Substitutions in a nanobody against a hydrogenase chaperone

Our target is a HypC/HybG/HupF family hydrogenase formation chaperone, with this sequence: MCLAVPSKIVEIDGYMATVDVMGLRKQVSLMLLPEEPKIGEYVLVHAGFAINKMEPAEAEEALKIFEKIFREMEEQEKNWQTEA

Our starting nanobody, numbered sequentially along its chain, reads: QVQLVESGGGSAQPGGSLRLSCAVSGSLDGIAVVGWFRQAPGKQRELVARIIKSNGDTNYADSVKGRFTISRDNGWNTVYLQSNSLKPEDSAVYYCNVNKTDLERDSFYNYWGQGTQVTVSS

The predicted pose of the binder on its target:
Amino acid sequence: MCLAVPSKIVEIDGYMATVDVMGLRKQVSLMLLPEEPKIGEYVLVHAGFAINKMEPAEAEEALKIFEKIFREMEEQEKNWQTEA
Amino acid sequence: QVQLVESGGGSAQPGGSLRLSCAVSGSLDGIAVVGWFRQAPGKQRELVARIIKSNGDTNYADSVKGRFTISRDNGWNTVYLQSNSLKPEDSAVYYCNVNKTDLERDSFYNYWGQGTQVTVSS
């Protein structure tokens, strides 16, 4: 399963960008995109690359789903540590 | 590891041509995109052209469209930049760049060559 998480561009430096995913920042390569994105736009990130631009409404809805998944994964990890 | 060695730079007259080569050695697995960058004195390094390994799609800076062509051999052991109709503003050190993906860590590696000088007479 390939995890592609919607990420907001907060800084651009040529072919590199800093993206924000729920408060976490990381650098991604823009070299796979056909056109340069703008600060404030959302992109799908996979394997350190921005692969698609994403509309804001779609990105916000998808992030709510990912937040719910991550919360459930944290509950599973907590239960595993308690059982051990 | 990937090692990149540029060659083919030199002097040219306006309107002339140069063909730059980037020899790519080491592990080619995971190479996602190969690019040519250039940097003139006092300026920031800029992307000139890039080619996506999986589908061969190319893209060019507006300043070189129609004059420069990025290509590669069948094995991706050499990537080329055919630079035609050269102008004095094309003078720069040209760098080959490779981005390799690391799907396991959701990350990428960024490799650079040492650069080759292109000088176009005023």
């Amino acid at each position: 399963m390939c995890l592609a998480v919607p990420s907001k561009i907060v800084e651009i430096d040529g072919y590199m960008a800093t993206v924000d995913v729920m408060g976490l920042r990381k650098q991604v390569s823009l070299m796979l995109l056909p056109e340069e994105p703008k600060i404030g736009e959302y992109v799908l990130v996979h394997a350190g690359f921005a692969i698609n631009k994403m509309e804001p409404a779609e990105a916000e809805e998808a992030l709510k789903i990912f937040e719910k998944i991550f919360r459930e994964m944290e509950e599973q990890e907590k239960n595993w540590q308690t059982e051990a | 590891q990937v090692q990149l060695v540029e060659s083919g730079g030199g002097s040219a007259q306006p309107g002339g041509s140069l063909r730059l080569s980037c020899a790519v050695s080491g592990s080619l697995d995971g190479i996602a995109v190969v690019g040519w960058f250039r940097q003139a004195p006092g300026k920031q390094r800029e992307l000139v052209a890039r080619i996506i390994k999986s589908n061969g799609d190319t893209n060019y800076a507006d300043s070189v469209k129609g004059r420069f062509t990025i290509s590669r051999d069948n094995g991706w052991n050499t990537v080329y930049l055919q630079s035609n109709s050269l102008k004095p503003e094309d003078s720069a050190v040209y760098y080959c760049n490779v981005n390799k993906t690391d799907l396991e860590r959701d990350s990428f590696y960024n490799y650079w060559g040492q650069g080759t000088q292109v000088t176009v007479s005023s």

Every structure and every change in binding that follows comes from computation, and none has been measured.

We begin with Phe108Pro, in the binder's CDR3 loop. The phenylalanine rests against the target's Met16, Val28, Ser29, Gly48 and Phe49. This variant's predicted affinity probably sinks below that of the starting design, which remains the incumbent, our best so far. The model cannot place the variant reliably, but proline presumably covers less of that largely nonpolar patch and constrains the loop too.

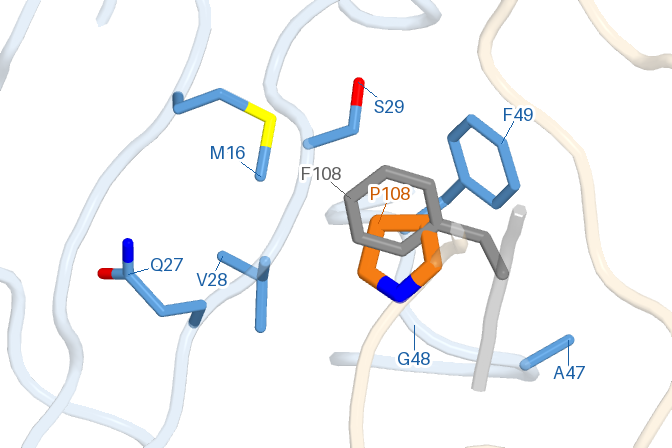
Phe108Pro, with the old side chain gray, the new one orange, and target Met16, Gln27 to Ser29 and Ala47 to Phe49 blue. In every panel, a dashed line is a polar contact in that particular model; the discussion ignores those that don't recur across predictions.

Next comes Asp106Leu/Ser107Trp. Asp106 forms a salt bridge with target Lys26 and a hydrogen bond to the backbone of Ala47, while the binder's Ser107 only grazes target Ala47 and Gly48. The binder bearing this pair is predicted to stick far worse than the incumbent. No dependable pose emerges. Leucine can make neither polar interaction, and tryptophan may crowd the loop, so either could be responsible.

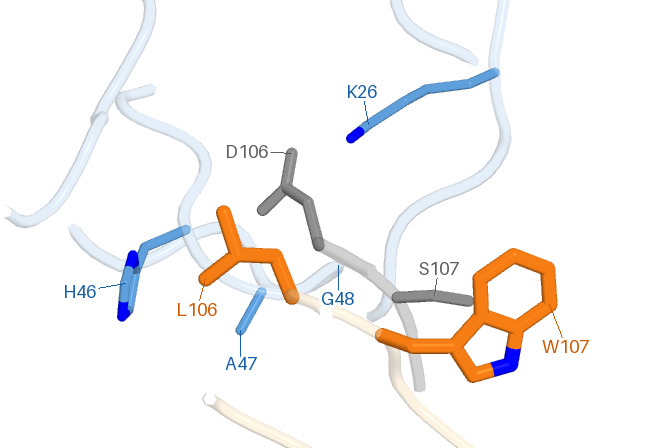
Asp106Leu/Ser107Trp laid onto the earlier design's pose, beside target Lys26, His46, Ala47 and Gly48.

Now consider Phe108Leu, replacing the ring that lies across target Met16, Val28 and Phe49. Assessed computationally, this binder underperforms the incumbent. Its contacts are uncertain, but leucine is hydrophobic too, which suggests that the size or flatness of the ring matters.

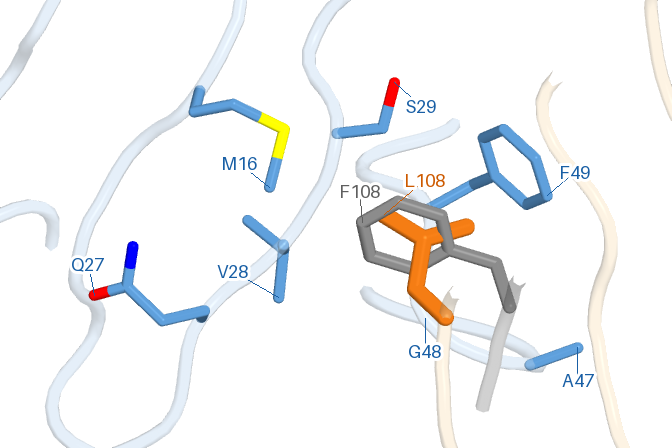
Phe108Leu among target residues including Met16, Val28, Ser29 and Phe49.

Ala32Phe takes us to CDR1, where the alanine's methyl group meets target Phe49. Taken alone, this substitution may well make predicted binding far less tight than the incumbent's. We have no trustworthy structure, though a plausible reading is that a phenyl ring overfills the space.

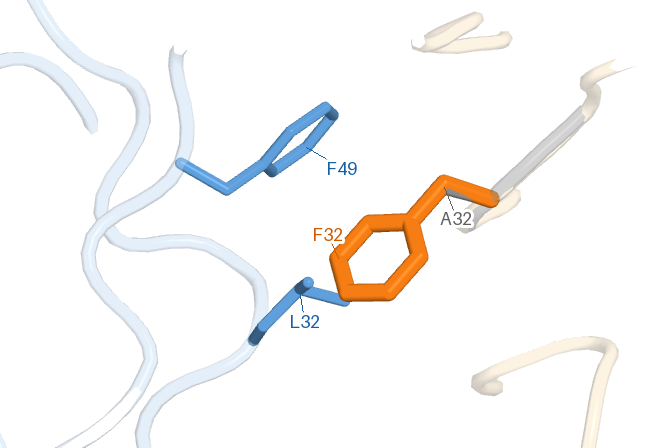
Ala32Phe superimposed on the earlier pose, with target Leu32 and Phe49.

With Asp106Tyr, we change just the residue that pairs with target Lys26 and bonds to the Ala47 backbone. Modelled with the target, this variant is seemingly a much weaker binder. Its placement is unresolved. Like leucine earlier, tyrosine removes the negative charge and adds bulk, probably a poor exchange beside a lysine.

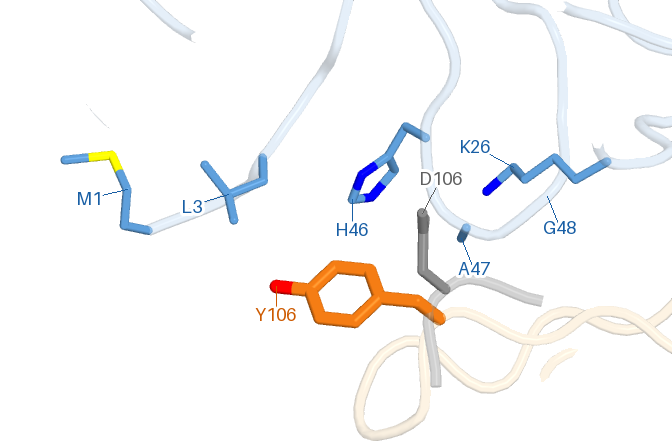
Asp106Tyr on the earlier pose, near target residues including Lys26, His46 and Ala47.

Our next variant is Thr101Glu/Phe108Leu/Asn110Ser. Thr101 hydrogen-bonds to the backbone of target Ala47 and touches Phe49. The binder's Phe108 covers its broad patch, and its Asn110 brushes target Tyr15. Predicted affinity probably rises above the incumbent's, so all three substitutions are carried forward.

Glu101 now lies against target Ala47 and Phe49, Leu108 keeps only target Phe49, and Ser110 has no steady partner. Elsewhere, binder Val33 gains contact with target Phe49, and binder Asn99 loses its hydrogen bond to target Ser29. These contacts do not readily explain the gain. Since Phe108Leu alone was unfavorable, we suspect one or both of its companions.

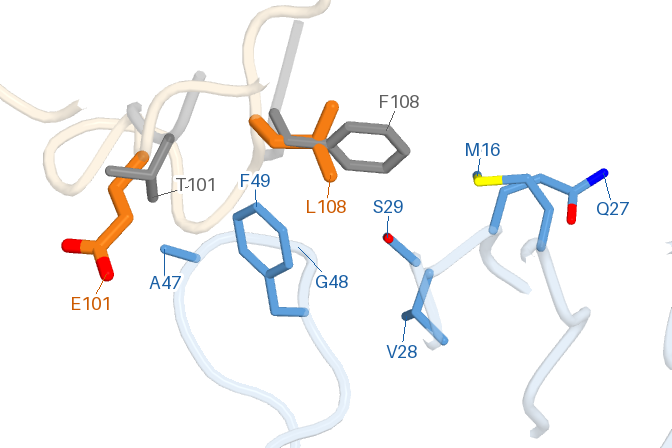
Phe108Leu and Thr101Glu, with target residues including Ser29, Ala47 and Phe49.

From there we try Asn99Arg/Ser107Tyr. Asn99 sits against target Phe49, and Ser107 skims target Ala47 and Gly48. The binder bearing both is expected to stick far worse than the incumbent. The model settles on no clear arrangement. Both replacements are much larger than the originals, so crowding is a reasonable guess.

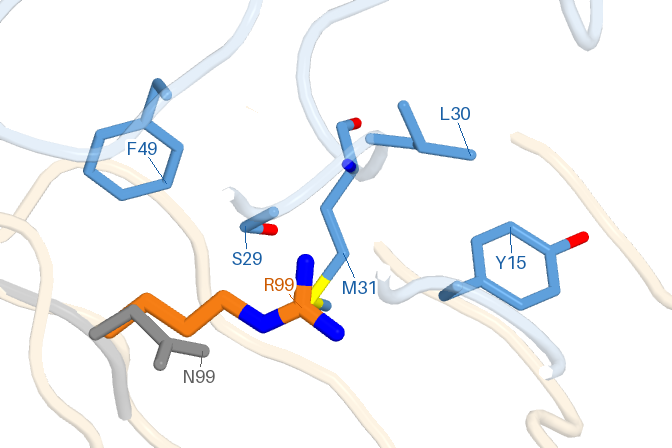
Asn99Arg overlaid on the earlier pose, with target Tyr15, Ser29, Leu30, Met31 and Phe49.

Then comes Leu108Phe, at a leucine whose only partner is target Phe49. On computed binding, this variant outperforms the incumbent and takes its place. The ring again reaches target Met16, Val28, Ser29 and Gly48 as well as Phe49, and binder Asn99 recovers its bond to target Ser29. Binder Leu103 shifts from target His46 to Ala47, while binder Val33 lets go of target Phe49.

Phenylalanine has now beaten leucine in two backgrounds, probably because it covers more surface. We carry forward a design that differs from the start only by Thr101Glu/Asn110Ser.

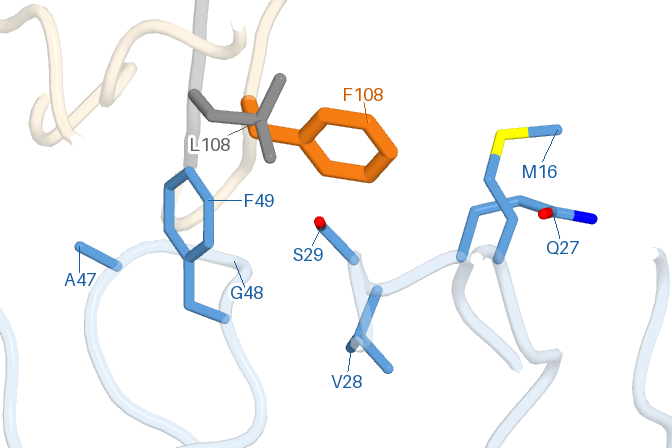
Leu108Phe, facing target residues including Met16, Val28, Gly48 and Phe49.

Arg50Tyr/Asn99Pro involves two loops. Arg50, in CDR2, hydrogen-bonds to the backbone of target Met31 and Leu33, and Asn99, in CDR3, engages target Ser29 and Phe49. Taken together, these substitutions may well leave predicted binding far looser than the incumbent's. Without a reliable pose, we can only infer why: tyrosine lacks arginine's charged donor group, and proline has no side-chain amide to offer the serine.

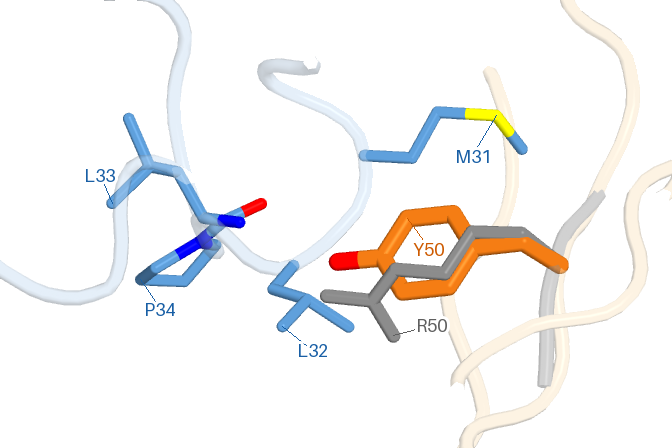
Arg50Tyr placed on the earlier pose, alongside target Met31 to Pro34.

Now take Gly35Ser/Ile52Val/Asn97Gly. The binder's Gly35 and Asn97 lie just within reach of target Met31, and its Ile52 leans on target Leu32. Modelled in complex, this is seemingly a much weaker binder than the incumbent. Its geometry is uncertain. Valine may give up nonpolar contact, and the other two changes may reshape the space for the target's methionine, but we cannot separate their effects.

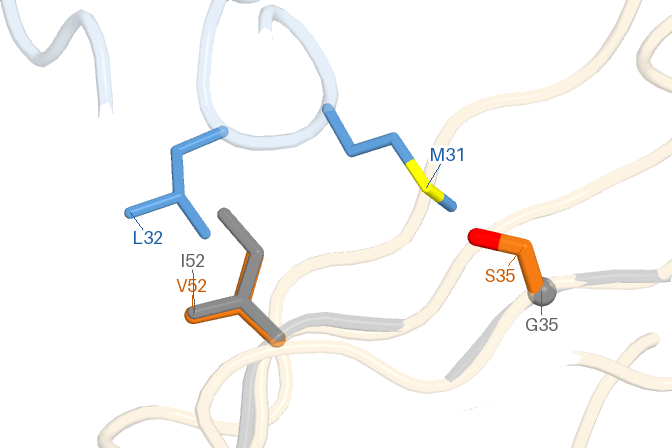
Ile52Val and Gly35Ser mapped onto the earlier pose, with target Met31 and Leu32.

Asn97Leu changes only the asparagine that lightly touches target Met31. This variant's predicted affinity probably falls far below the incumbent's. Leucine beside methionine sounds chemically sensible, and with no credible pose, we have no contacts to explain the loss.

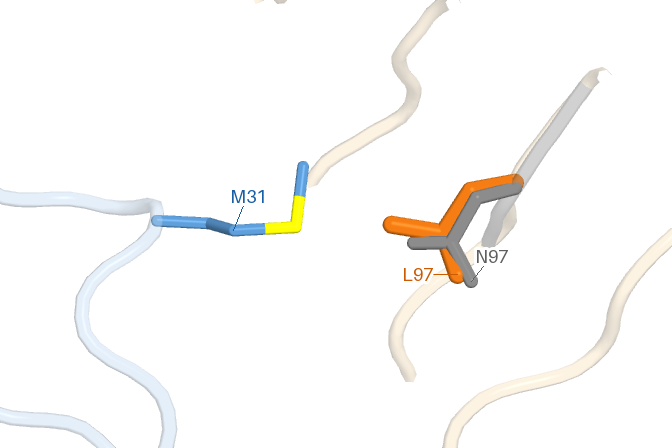
Asn97Leu laid onto the earlier pose, next to target Met31.

Gly35Leu alters the binder's other glancing contact with target Met31. The binder bearing it is predicted to stick much worse than the incumbent. The model offers no firm placement. Both variants that give position 35 a side chain have fared badly, so glycine may be leaving room that the methionine, or the binder's own fold, needs.

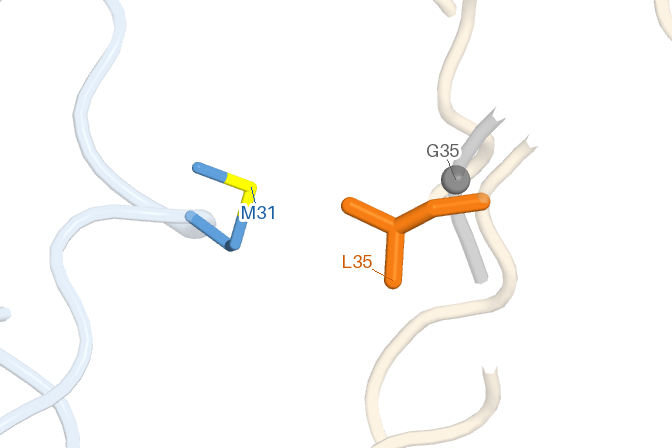
Gly35Leu beside target Met31.

We move to Ile52Met/Asn59Leu/Glu101Val. Ile52 contacts target Leu32, Asn59 hydrogen-bonds to the backbone of target Pro34, and Glu101 rests on target Ala47 and Phe49. Assessed by prediction, the binder underperforms the incumbent by a wide margin.

Here we do have a structure to read. Met52 keeps target Leu32, but Leu59 merely brushes target Leu33 and Pro34. Val101 retains only target Phe49, and binder Leu103 also loses target Ala47. The missing hydrogen bond and the thinner CDR3 contact could both contribute.

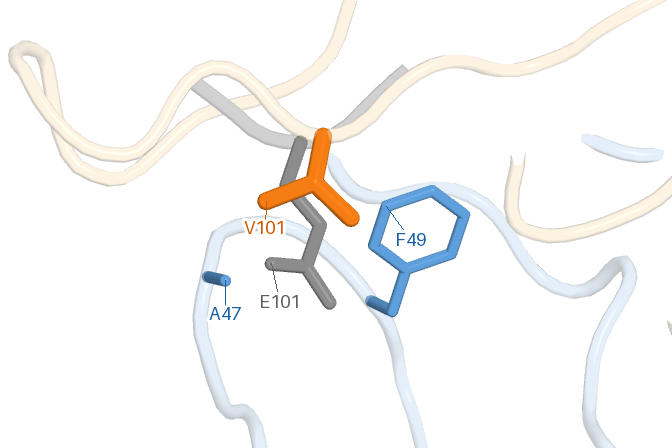
Glu101Val with target Ala47 and Phe49.

Next is Ala32Ser/Asn99Ala/Asp106Arg. Ala32 and Asn99 both touch target Phe49, Asn99 also bonds to target Ser29, and Asp106 holds target Lys26 and the Ala47 backbone. As a set, these may well make the modelled binding far less tight than the incumbent's. No convincing complex appears. Arginine would put a positive charge near the target's lysine, an obvious suspect, although the other two changes could matter as well.

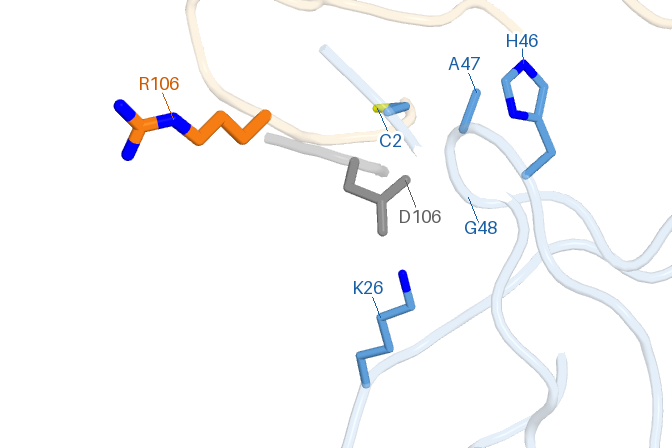
Asp106Arg set on the earlier pose, with target Cys2, Lys26, His46, Ala47 and Gly48.

Glu101Pro/Phe108Pro replaces two binder residues that share target Phe49, the first also touching target Ala47 and the second the patch around target Val28. Modelled with the target, the variant seems a far weaker binder than the incumbent. We cannot say where it sits, but two prolines probably distort CDR3 while removing useful side chains.

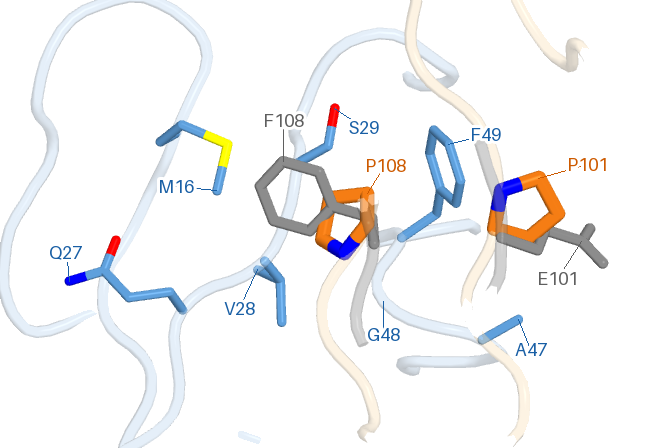
Glu101Pro/Phe108Pro near target residues including Met16, Val28, Ala47 and Phe49.

In Lys100Arg/Phe108Lys, we change a lysine that scarcely reaches target Phe49, along with the ring spanning target Met16, Val28 and Phe49. Predicted affinity probably drops far below the incumbent's. The pose is again unresolved. Lysine to arginine is conservative, so a charge on the nonpolar patch is the likelier cause, though this pair does not isolate it.

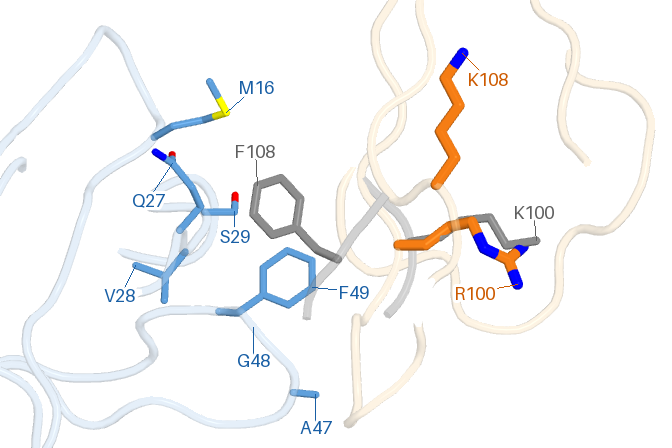
Lys100Arg/Phe108Lys over the earlier pose, with target residues including Met16, Val28 and Phe49.

Now consider Arg50Lys/Asn97Leu. Arg50 donates hydrogen bonds to the backbone of target Met31 and Leu33, and the binder's Asn97 grazes that same methionine. The binder bearing this pair is predicted to stick better than the incumbent, and both substitutions are kept.

Lys50 preserves the backbone bonds and also lies against target Met31, while Leu97 nestles against target Tyr15 and Met31. Remember that Asn97Leu alone was strongly unfavorable, so its effect depends on position 50. Perhaps the slimmer lysine lets the methionine settle where leucine can meet it. We never see Arg50Lys by itself, so we cannot tell how much the leucine adds.

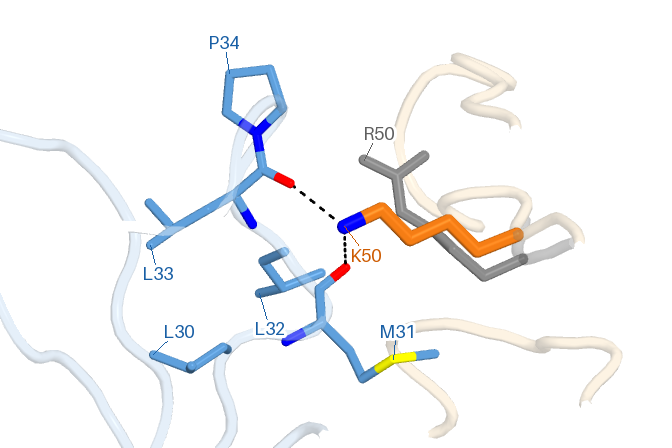
Arg50Lys alongside target Leu30, Met31, Leu32, Leu33 and Pro34.

Ser110Glu changes a serine that, in the incumbent, hydrogen-bonds to target Tyr15. Taken alone, it may well weaken predicted binding greatly. Glutamate keeps that bond and even adds contact with the tyrosine, but other binder residues lose out: Leu97 leaves target Met31, Asn99 loses its bond to target Ser29, and Glu101 leaves target Phe49. Accommodating the longer, charged side chain seems to disturb the wider interface.

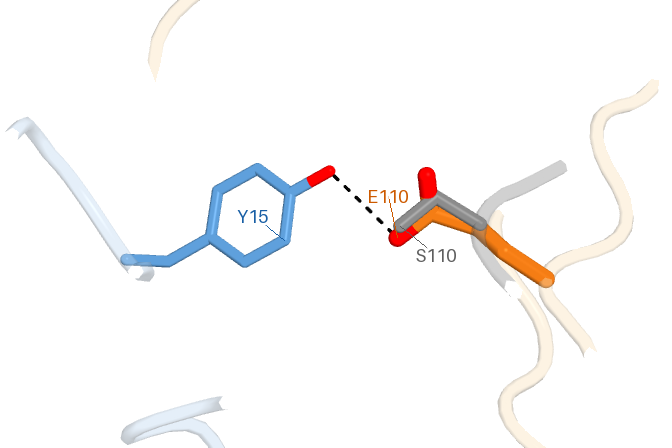
Ser110Glu next to target Tyr15.

With Ser107Asp/Phe108Leu, we replace a serine that skims target Ala47 and Gly48, and the ring now covering target Met16, Gln27, Val28, Ser29 and Phe49. Together, these may well give less tight predicted binding than the incumbent's. Asp107 makes only faint contact with target Gln27, Ala47 and Gly48. Leu108 meets target Ser29, Gly48 and Phe49 but misses Met16, Gln27 and Val28. That fits leucine's earlier shortfall, though the aspartate may contribute.

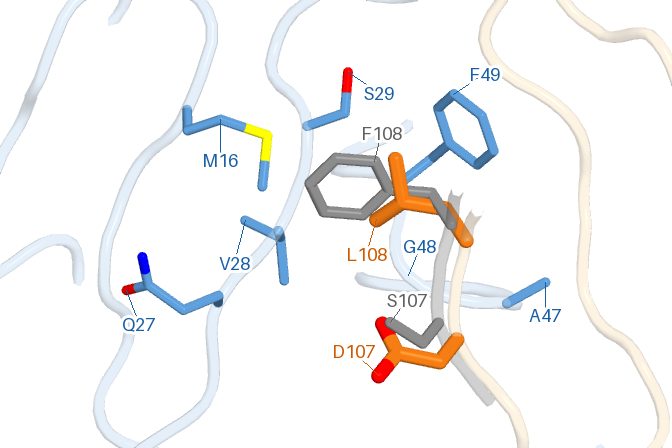
Ser107Asp/Phe108Leu with target Met16, Gln27 to Ser29 and Ala47 to Phe49.

The best design overall therefore carries Arg50Lys/Asn97Leu/Thr101Glu/Asn110Ser. It is predicted to bind far better than the start, with moderate confidence in its modelled interface.

Here is its sequence: QVQLVESGGGSAQPGGSLRLSCAVSGSLDGIAVVGWFRQAPGKQRELVAKIIKSNGDTNYADSVKGRFTISRDNGWNTVYLQSNSLKPEDSAVYYCLVNKEDLERDSFYSYWGQGTQVTVSS

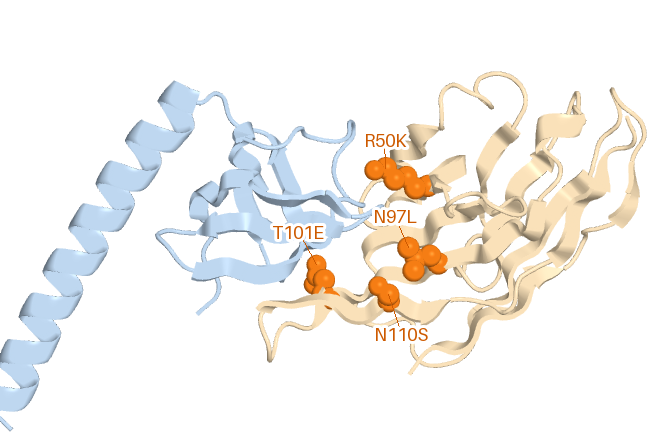
The whole final complex, with the target pale blue, the binder pale orange, and side chains that differ from the start as orange spheres.

So what does this target want? In CDR3, the predictions favor phenylalanine at 108, spread over target Met16, Val28 and Phe49, and aspartate at 106, facing target Lys26 and the Ala47 backbone. They favor the binder's Glu101 and Ser110 as a pair, beside target Phe49 and Tyr15 respectively. Around target Met31, they favor another pair, a lysine at 50 that bonds to the target backbone and a hydrophobic leucine at 97.

The favored binder also keeps Ala32 and Gly35 small. It retains Asn59 and Asn99 for hydrogen bonds and Ile52 for nonpolar contact, although those three were only changed alongside others. Its Val33, Phe37, Leu47 and Trp112 supply hydrophobic contacts around target Tyr15, Met31 and Leu32, and remain untested.

The predictions argue against bulk at 32 or 35, losing the acid at 106, trading away the ring at 108, glutamate at 110, and the CDR3 prolines tried here. They also argue against leucine at 97 while arginine remains at 50, so those two positions are best chosen together.